The starting design is a 75-residue minibinder whose three helices are modelled against a bacterial YcfA family protein, with the second and third making most of the contact.

Target: MPKLKRLSGREVVVFCEQYDFKVSRQKGSHINLTRLASGNKQVVTIPNHKEIDRGTLHNIFKKLLSFISETELRKFFYTGN

Starting binder: QNRKERLIRDFRRRYRELARLGGEDEEEAEEELEALVNQARDMSSDQMEYFFNSYLPDFEAEAKRKAAARAAASQ

In silico complex, binder last:
Amino acid sequence: MPKLKRLSGREVVVFCEQYDFKVSRQKGSHINLTRLASGNKQVVTIPNHKEIDRGTLHNIFKKLLSFISETELRKFFYTGN
Amino acid sequence: QNRKERLIRDFRRRYRELARLGGEDEEEAEEELEALVNQARDMSSDQMEYFFNSYLPDFEAEAKRKAAARAAASQ
């Protein structure tokens, strides 16, 4: 059964940058990632923690489903299988 | 009003207080606030509370640092 990985904020940021998100602002320990796609501004905020809380990480995954294919997201966010 | 709406209301109030303290541009601050709230709306109430509570202390520390820097520069 695939399980949500333990990921750092930096790992998630680096992943999102591969899909044209850019760091637009960092406030304290939170990083705002922004992408302009088809005239729409897409925003997600990532806690820059060494390990993101599992509930928060799951919600980041769900938010990103609106922007990035499920296949690529599951490959990054979830363990194999 | 349910727990999530109370959490959002309290977060908006505190966020705006801190944005003013830190001298944030009002339009940019409101845009960021709405993005944060929109991201949190899909969370459970427990997850939402954790999300807001992990965000605010770091924002507060930054806002206080900016306010102190402005006061020092004006002296």

Nothing here is measured: every structure and outcome is a computational prediction.

On binder helix 2, Glu31 pairs with target Lys41 and Glu32 with target Arg25 and Lys27, while Ala35, Leu36 and Gln39 lie along the target strand from Val43 to Thr45. Helix 3 covers the target's Lys27 to His30 and reaches its Asp53 and Asn59. Every change is made to the binder and judged against the baseline, the best design so far.

Trial 1 changes glutamate 32 to valine and tyrosine 50 to histidine, and the binder is predicted to hold the target more loosely. Valine cannot keep Glu32's salt bridges or its hydrogen bond to target Asn32, and histidine replaces a ring resting on target Asp53. The variant cannot be placed reliably, and neither change can be blamed alone.

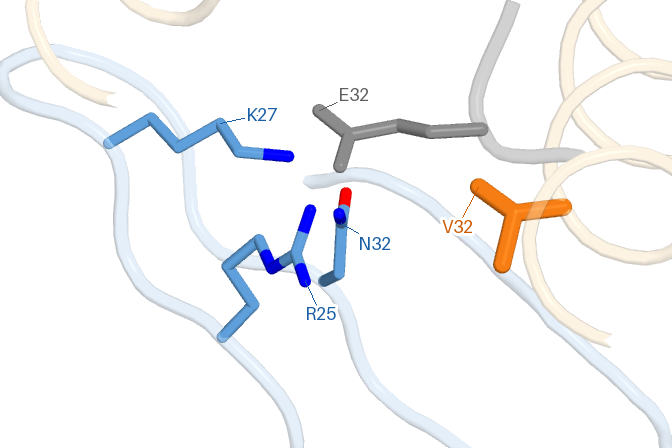
Glutamate 32 to valine, with the old side chain gray, the new one orange, and target Arg25, Lys27 and Asn32 blue. Throughout, dashed lines are the polar contacts of just the one model drawn; a bond that most other predictions lack is treated as absent in the text.

In trial 2, glutamate 32 to tryptophan leaves predicted binding about unchanged. The salt bridges go, but the indole lies against target Lys27 and Asn32, suggesting that broad packing can substitute for charge pairing here. The baseline keeps Glu32.

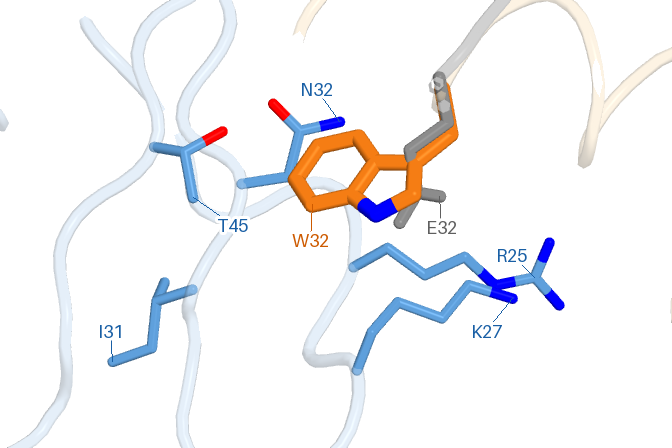
Glutamate 32 to tryptophan, near target Arg25, Lys27 and Asn32.

Trial 3 combines asparagine 38 to aspartate with glutamate 62 to aspartate, and the computed effect is favorable. Binder position 38, previously without a steady partner, now grazes target Lys63. The shorter Asp62 gives up packing against target Lys27 and a hydrogen bond to the Gly28 backbone. An acid near a lysine may help, but the contacts do not clearly explain the gain. Both changes are kept.

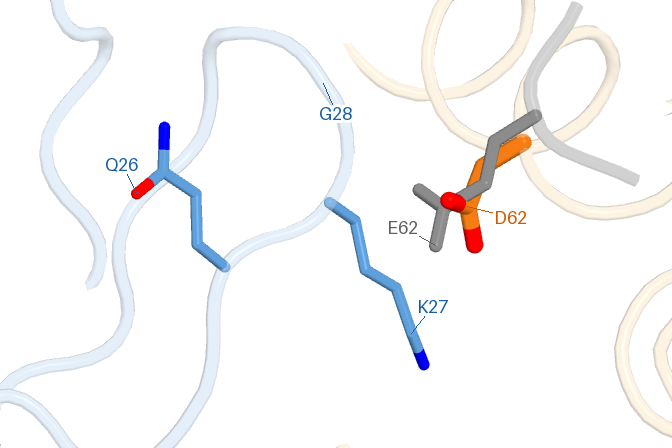
Glutamate 62 to aspartate, with target Gln26, Lys27 and Gly28.

Trial 4 sets aspartate 42 to leucine and lysine 66 to arginine against the baseline: the variant is predicted to bind tighter. Where Asp42 only brushes target Lys62, leucine settles against Lys62 and Lys63, plausibly using their long hydrocarbon stems. Binder Arg66 approaches the like-charged target Arg25. Elsewhere, binder Gln47 gains contact with target Gly55, and binder Tyr55 a hydrogen bond to target Lys27. The two changes are not separated, and both carry forward.

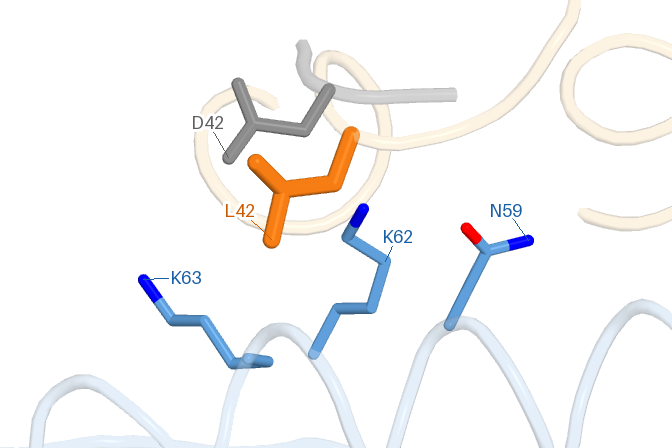
Aspartate 42 to leucine, with target Asn59, Lys62 and Lys63.

Trial 5 changes leucine 42 to aspartate, tyrosine 50 to lysine and aspartate 62 to glutamate, giving a modelled interface likely worse than the baseline's. Binder Lys50 gains a salt bridge to target Asp53, and either acid at 62 pairs with target Arg25. However, the leucine's packing on target Lys62 and Lys63 is lost, which may outweigh the new charge pair.

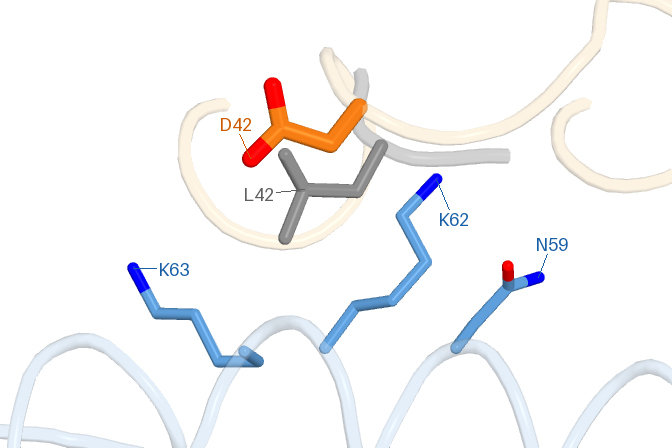
Leucine 42 to aspartate, with target Asn59, Lys62 and Lys63.

With glutamine 47 to glutamate, in trial 6, the binder is expected to bind far more loosely. Gln47 sits against target Gly55, and its replacement yields no trustworthy placement. The side chains are nearly the same size, so the added charge or the lost amide donor is the likely cause.

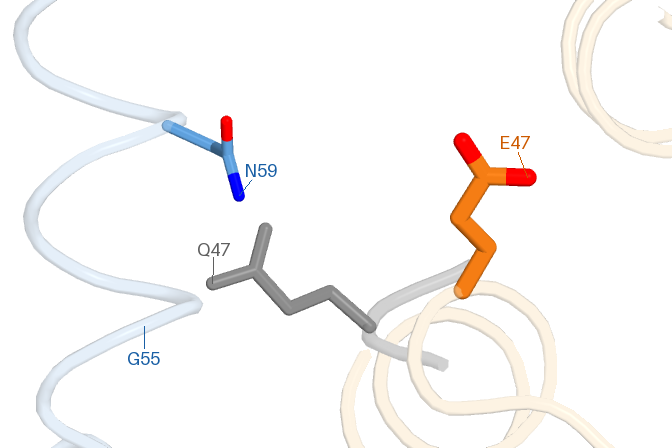
Glutamine 47 to glutamate, overlaid on the baseline pose, with target Gly55 and Asn59.

In trial 7, glutamate 24 to serine, glutamine 39 to histidine and aspartate 58 to asparagine greatly weaken predicted binding. In the baseline, Glu24 pairs with target Arg25, Gln39 hydrogen-bonds to the target's Thr45 backbone, and Asp58 to its Ser29 and His30. Disturbing these polar anchors together leaves no dependable arrangement and no way to apportion the loss.

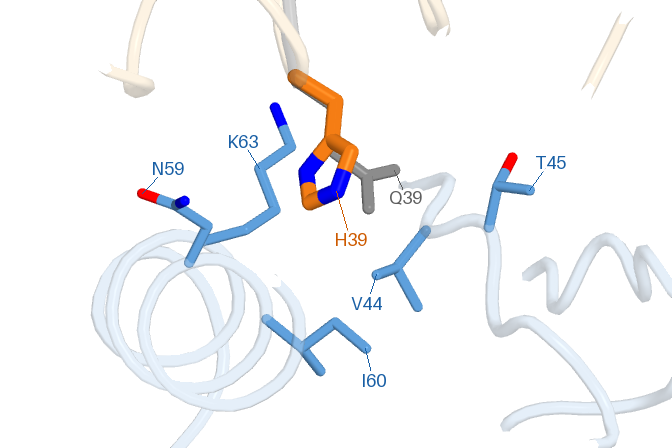
Glutamine 39 to histidine, overlaid on the baseline pose, near target Val44, Thr45, Asn59 and Lys63.

For trial 8, glutamine 1 to methionine, the computed effect is favorable. Neither residue holds a steady contact from this terminal position, so the interface offers no explanation. Met1 joins the baseline.

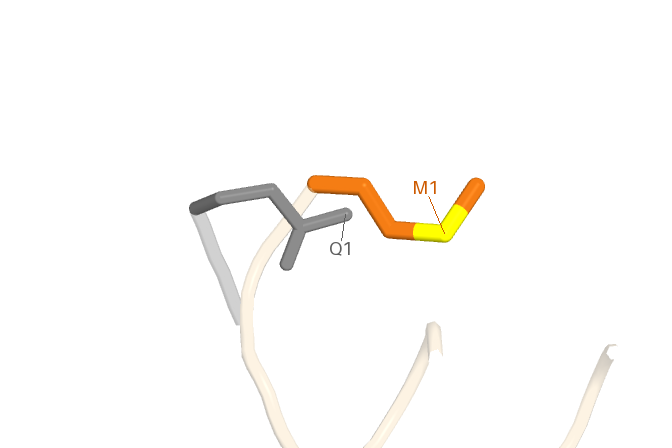
Glutamine 1 to methionine, with no target residue close enough to draw.

Trial 9 compares serine 45 to alanine plus phenylalanine 59 to aspartate with the baseline: predicted binding is weaker. Binder position 45 has no steady partner either way. Asp59 stays against target Lys27, as the ring does, and adds a salt bridge. A new charge pair thus guarantees no gain, and the contacts leave the loss unexplained.

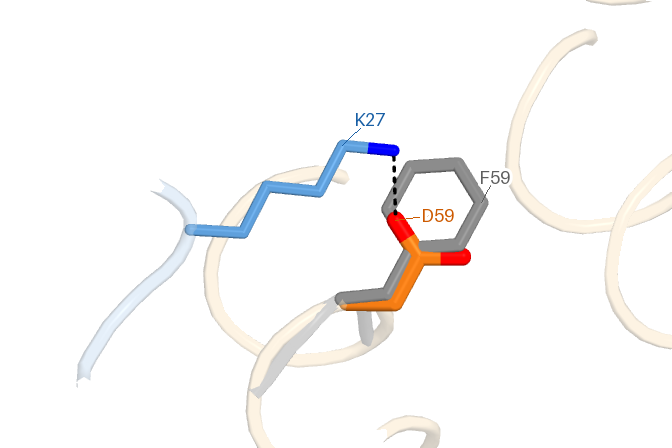
Phenylalanine 59 to aspartate, with target Lys27.

Trial 10 changes glutamate 24 to serine and methionine 43 to arginine, and the modelled interface is far worse than the baseline's. Both binder loop positions lose their partners, target Arg25 and Asn59 respectively, and the binder sits differently. Removing an acid while adding a base probably suits this positively charged surface poorly.

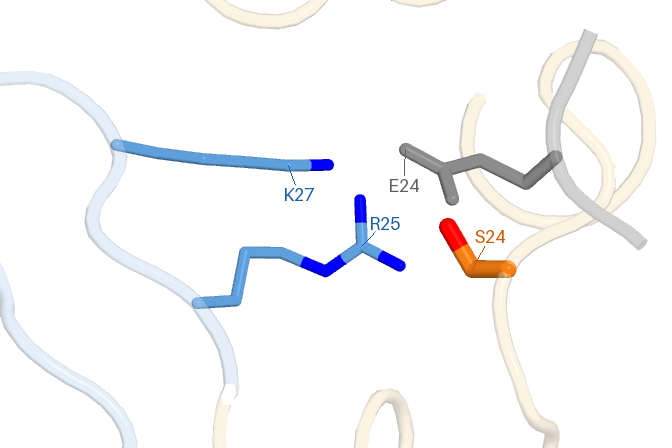
Glutamate 24 to serine, with target Arg25 and Lys27.

With alanine 35 to glycine and serine 54 to alanine, in trial 11, the binder is predicted to bind more loosely. The Ala35 methyl group rests on target Val43, whereas glycine only skims Val43 and Lys63. Binder position 54 keeps its faint contact with target His30, so the visible difference is the lost methyl packing.

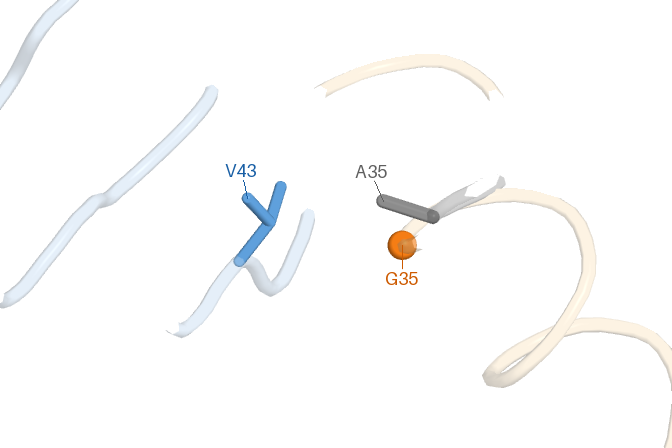
Alanine 35 to glycine, with target Val43.

In trial 12, glutamate 17 to glutamine and phenylalanine 59 to aspartate sharply weaken predicted binding. Binder position 17 stays out of contact. Asp59 again pairs with target Lys27, and binder Glu32 gains a bridge to target Arg25, but binder Asp58 loses its hydrogen bond to target His30. That may contribute, though it hardly explains so large a drop.

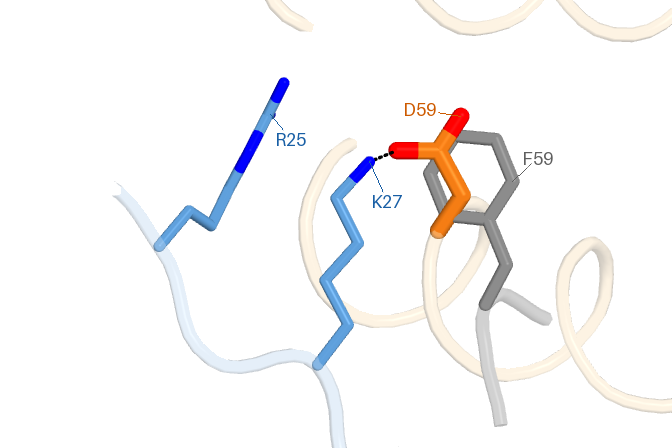
Phenylalanine 59 to aspartate, with target Arg25 and Lys27.

Trial 13 joins glutamine 47 to glutamate with serine 54 to alanine, and the computed effect is strongly unfavorable. The original residues meet target Gly55 and, lightly, His30; the variant has no reliable placement. Glu47 alone does the same in trial 6, so it is probably sufficient here.

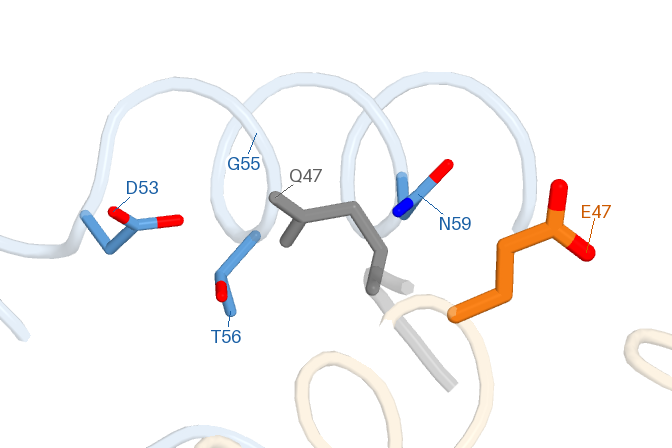
Glutamine 47 to glutamate, overlaid on the baseline pose, with target Asp53, Gly55, Thr56 and Asn59.

Trial 14 sets tyrosine 15 to histidine and alanine 35 to glycine against the baseline: the variant is expected to bind more weakly. Either ring at 15 merely grazes target Lys27. Glycine again loosens contact with target Val43, and binder Gln39 shifts its packing from target Thr45 to Val44.

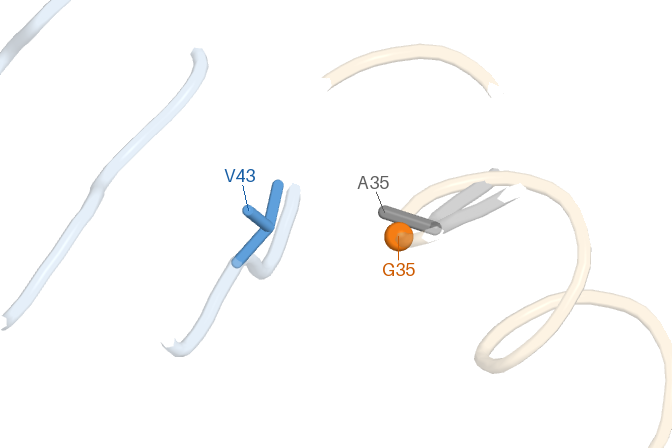
Alanine 35 to glycine, beside target Val43.

Trial 15 makes alanine 35 to glycine alone, and the modelled interface is far worse than the baseline's. Packing on target Val43 fades, although binder Gln39 gains contact with target Val44 and binder Gln47 a hydrogen bond to target Asn59. In this background glycine itself is costly, perhaps because nothing adequately repays the missing methyl group and the added flexibility in the helix.

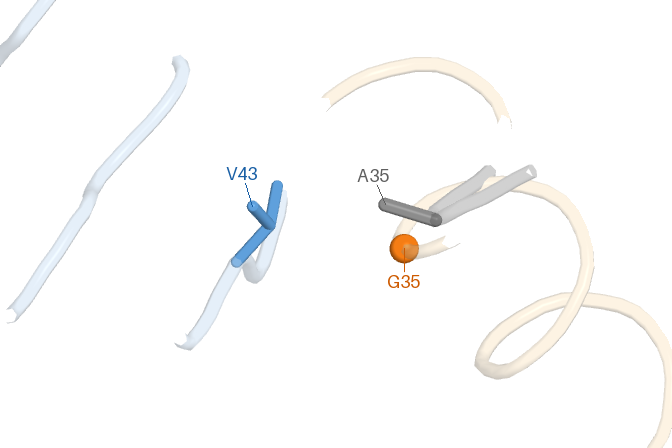
Alanine 35 to glycine, next to target Val43.

Trial 16 combines alanine 35 to glycine, tyrosine 50 to lysine and phenylalanine 59 to aspartate, and the binder is predicted to bind more tightly. Gly35 trades packing on target Val43 for a backbone hydrogen bond to target Lys63, absent from the earlier glycine variants. Position 50 lets go of target Asp53, while Asp59 pairs with target Lys27. Binder Ser54 and Tyr55 gain hydrogen bonds to target His30 and Asn32, respectively. Each change has appeared in a losing variant, so together they may let the helices settle in a way that improves polar contacts. All three are kept.

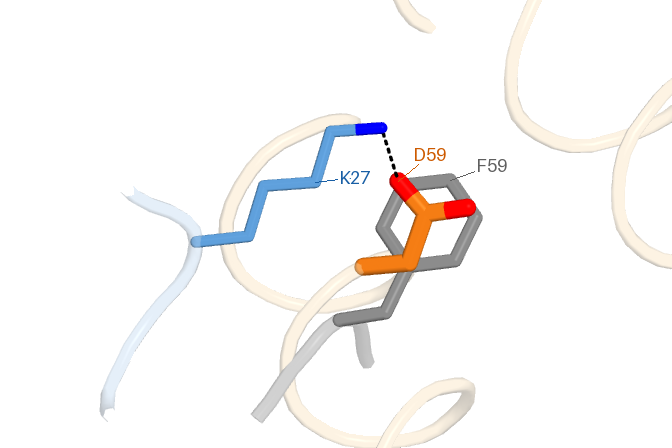
Phenylalanine 59 to aspartate, beside target Lys27.

In trial 17, glutamate 32 to lysine greatly weakens predicted binding. Glu32 pairs with target Lys27 and hydrogen-bonds to target Asn32; the lysine variant cannot be placed with confidence. Since neutral tryptophan is tolerated in the starting design, repulsion from target Lys27 and Arg25 is a likelier cause than the lost salt bridge alone.

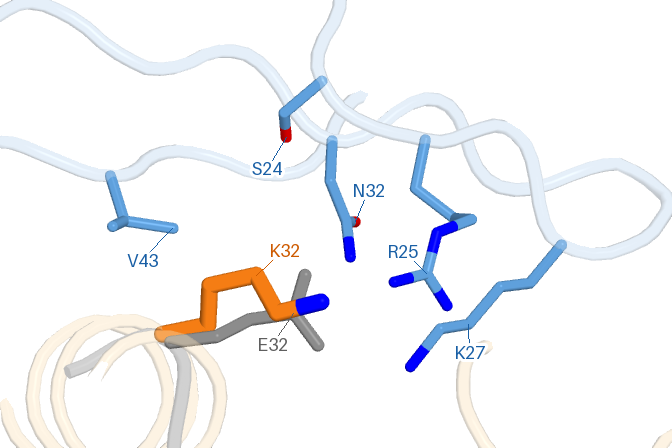
Glutamate 32 to lysine, overlaid on the baseline pose, near target Arg25, Lys27 and Asn32.

The best design comes from trial 16, with a confidently modelled interface predicted to be far better than the starting one. It carries the new residues Met1, Gly35, Asp38, Leu42, Lys50, Asp59, Asp62 and Arg66.

Final binder: MNRKERLIRDFRRRYRELARLGGEDEEEAEEELEGLVDQARLMSSDQMEKFFNSYLPDDEADAKRRAAARAAASQ

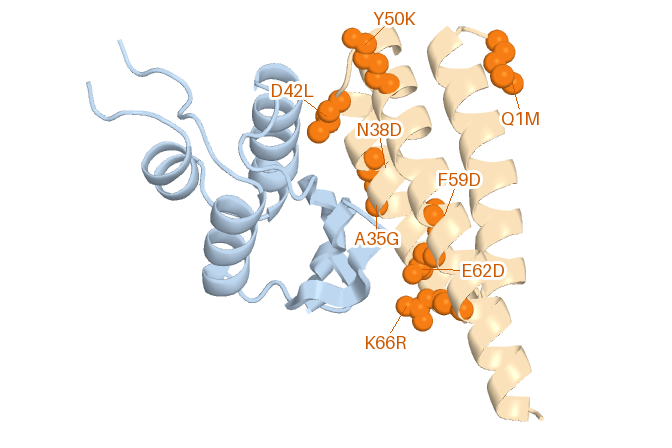
The final complex, with the target pale blue, the binder pale orange, and side chains that differ from the start as orange spheres.

The predictions favor a binder that meets this target's basic strands with acids: Glu24 and Asp62 at target Arg25, Glu32 and Asp59 at target Lys27, and Glu31 at target Lys41. Hydrogen-bonding side chains, binder Ser54, Tyr55 and Asp58, hold the target's Lys27 to Asn32 stretch. Toward the target's helix, neutral and nonpolar residues are favored: Leu36 and Gln39 on target Thr45, Met43 on target Asn59, Leu42 against target Lys62 and Lys63, and glutamine at 47.

The clearest things to avoid are lysine at binder position 32 and glutamate at 47. Variants that give up Glu24, Gln39, Leu42, Met43 or Asp58 also fare worse, though always alongside other changes. Gly35 and Asp59 are favored only together and with Lys50; outside that combination, the predictions prefer alanine at 35 and phenylalanine at 59.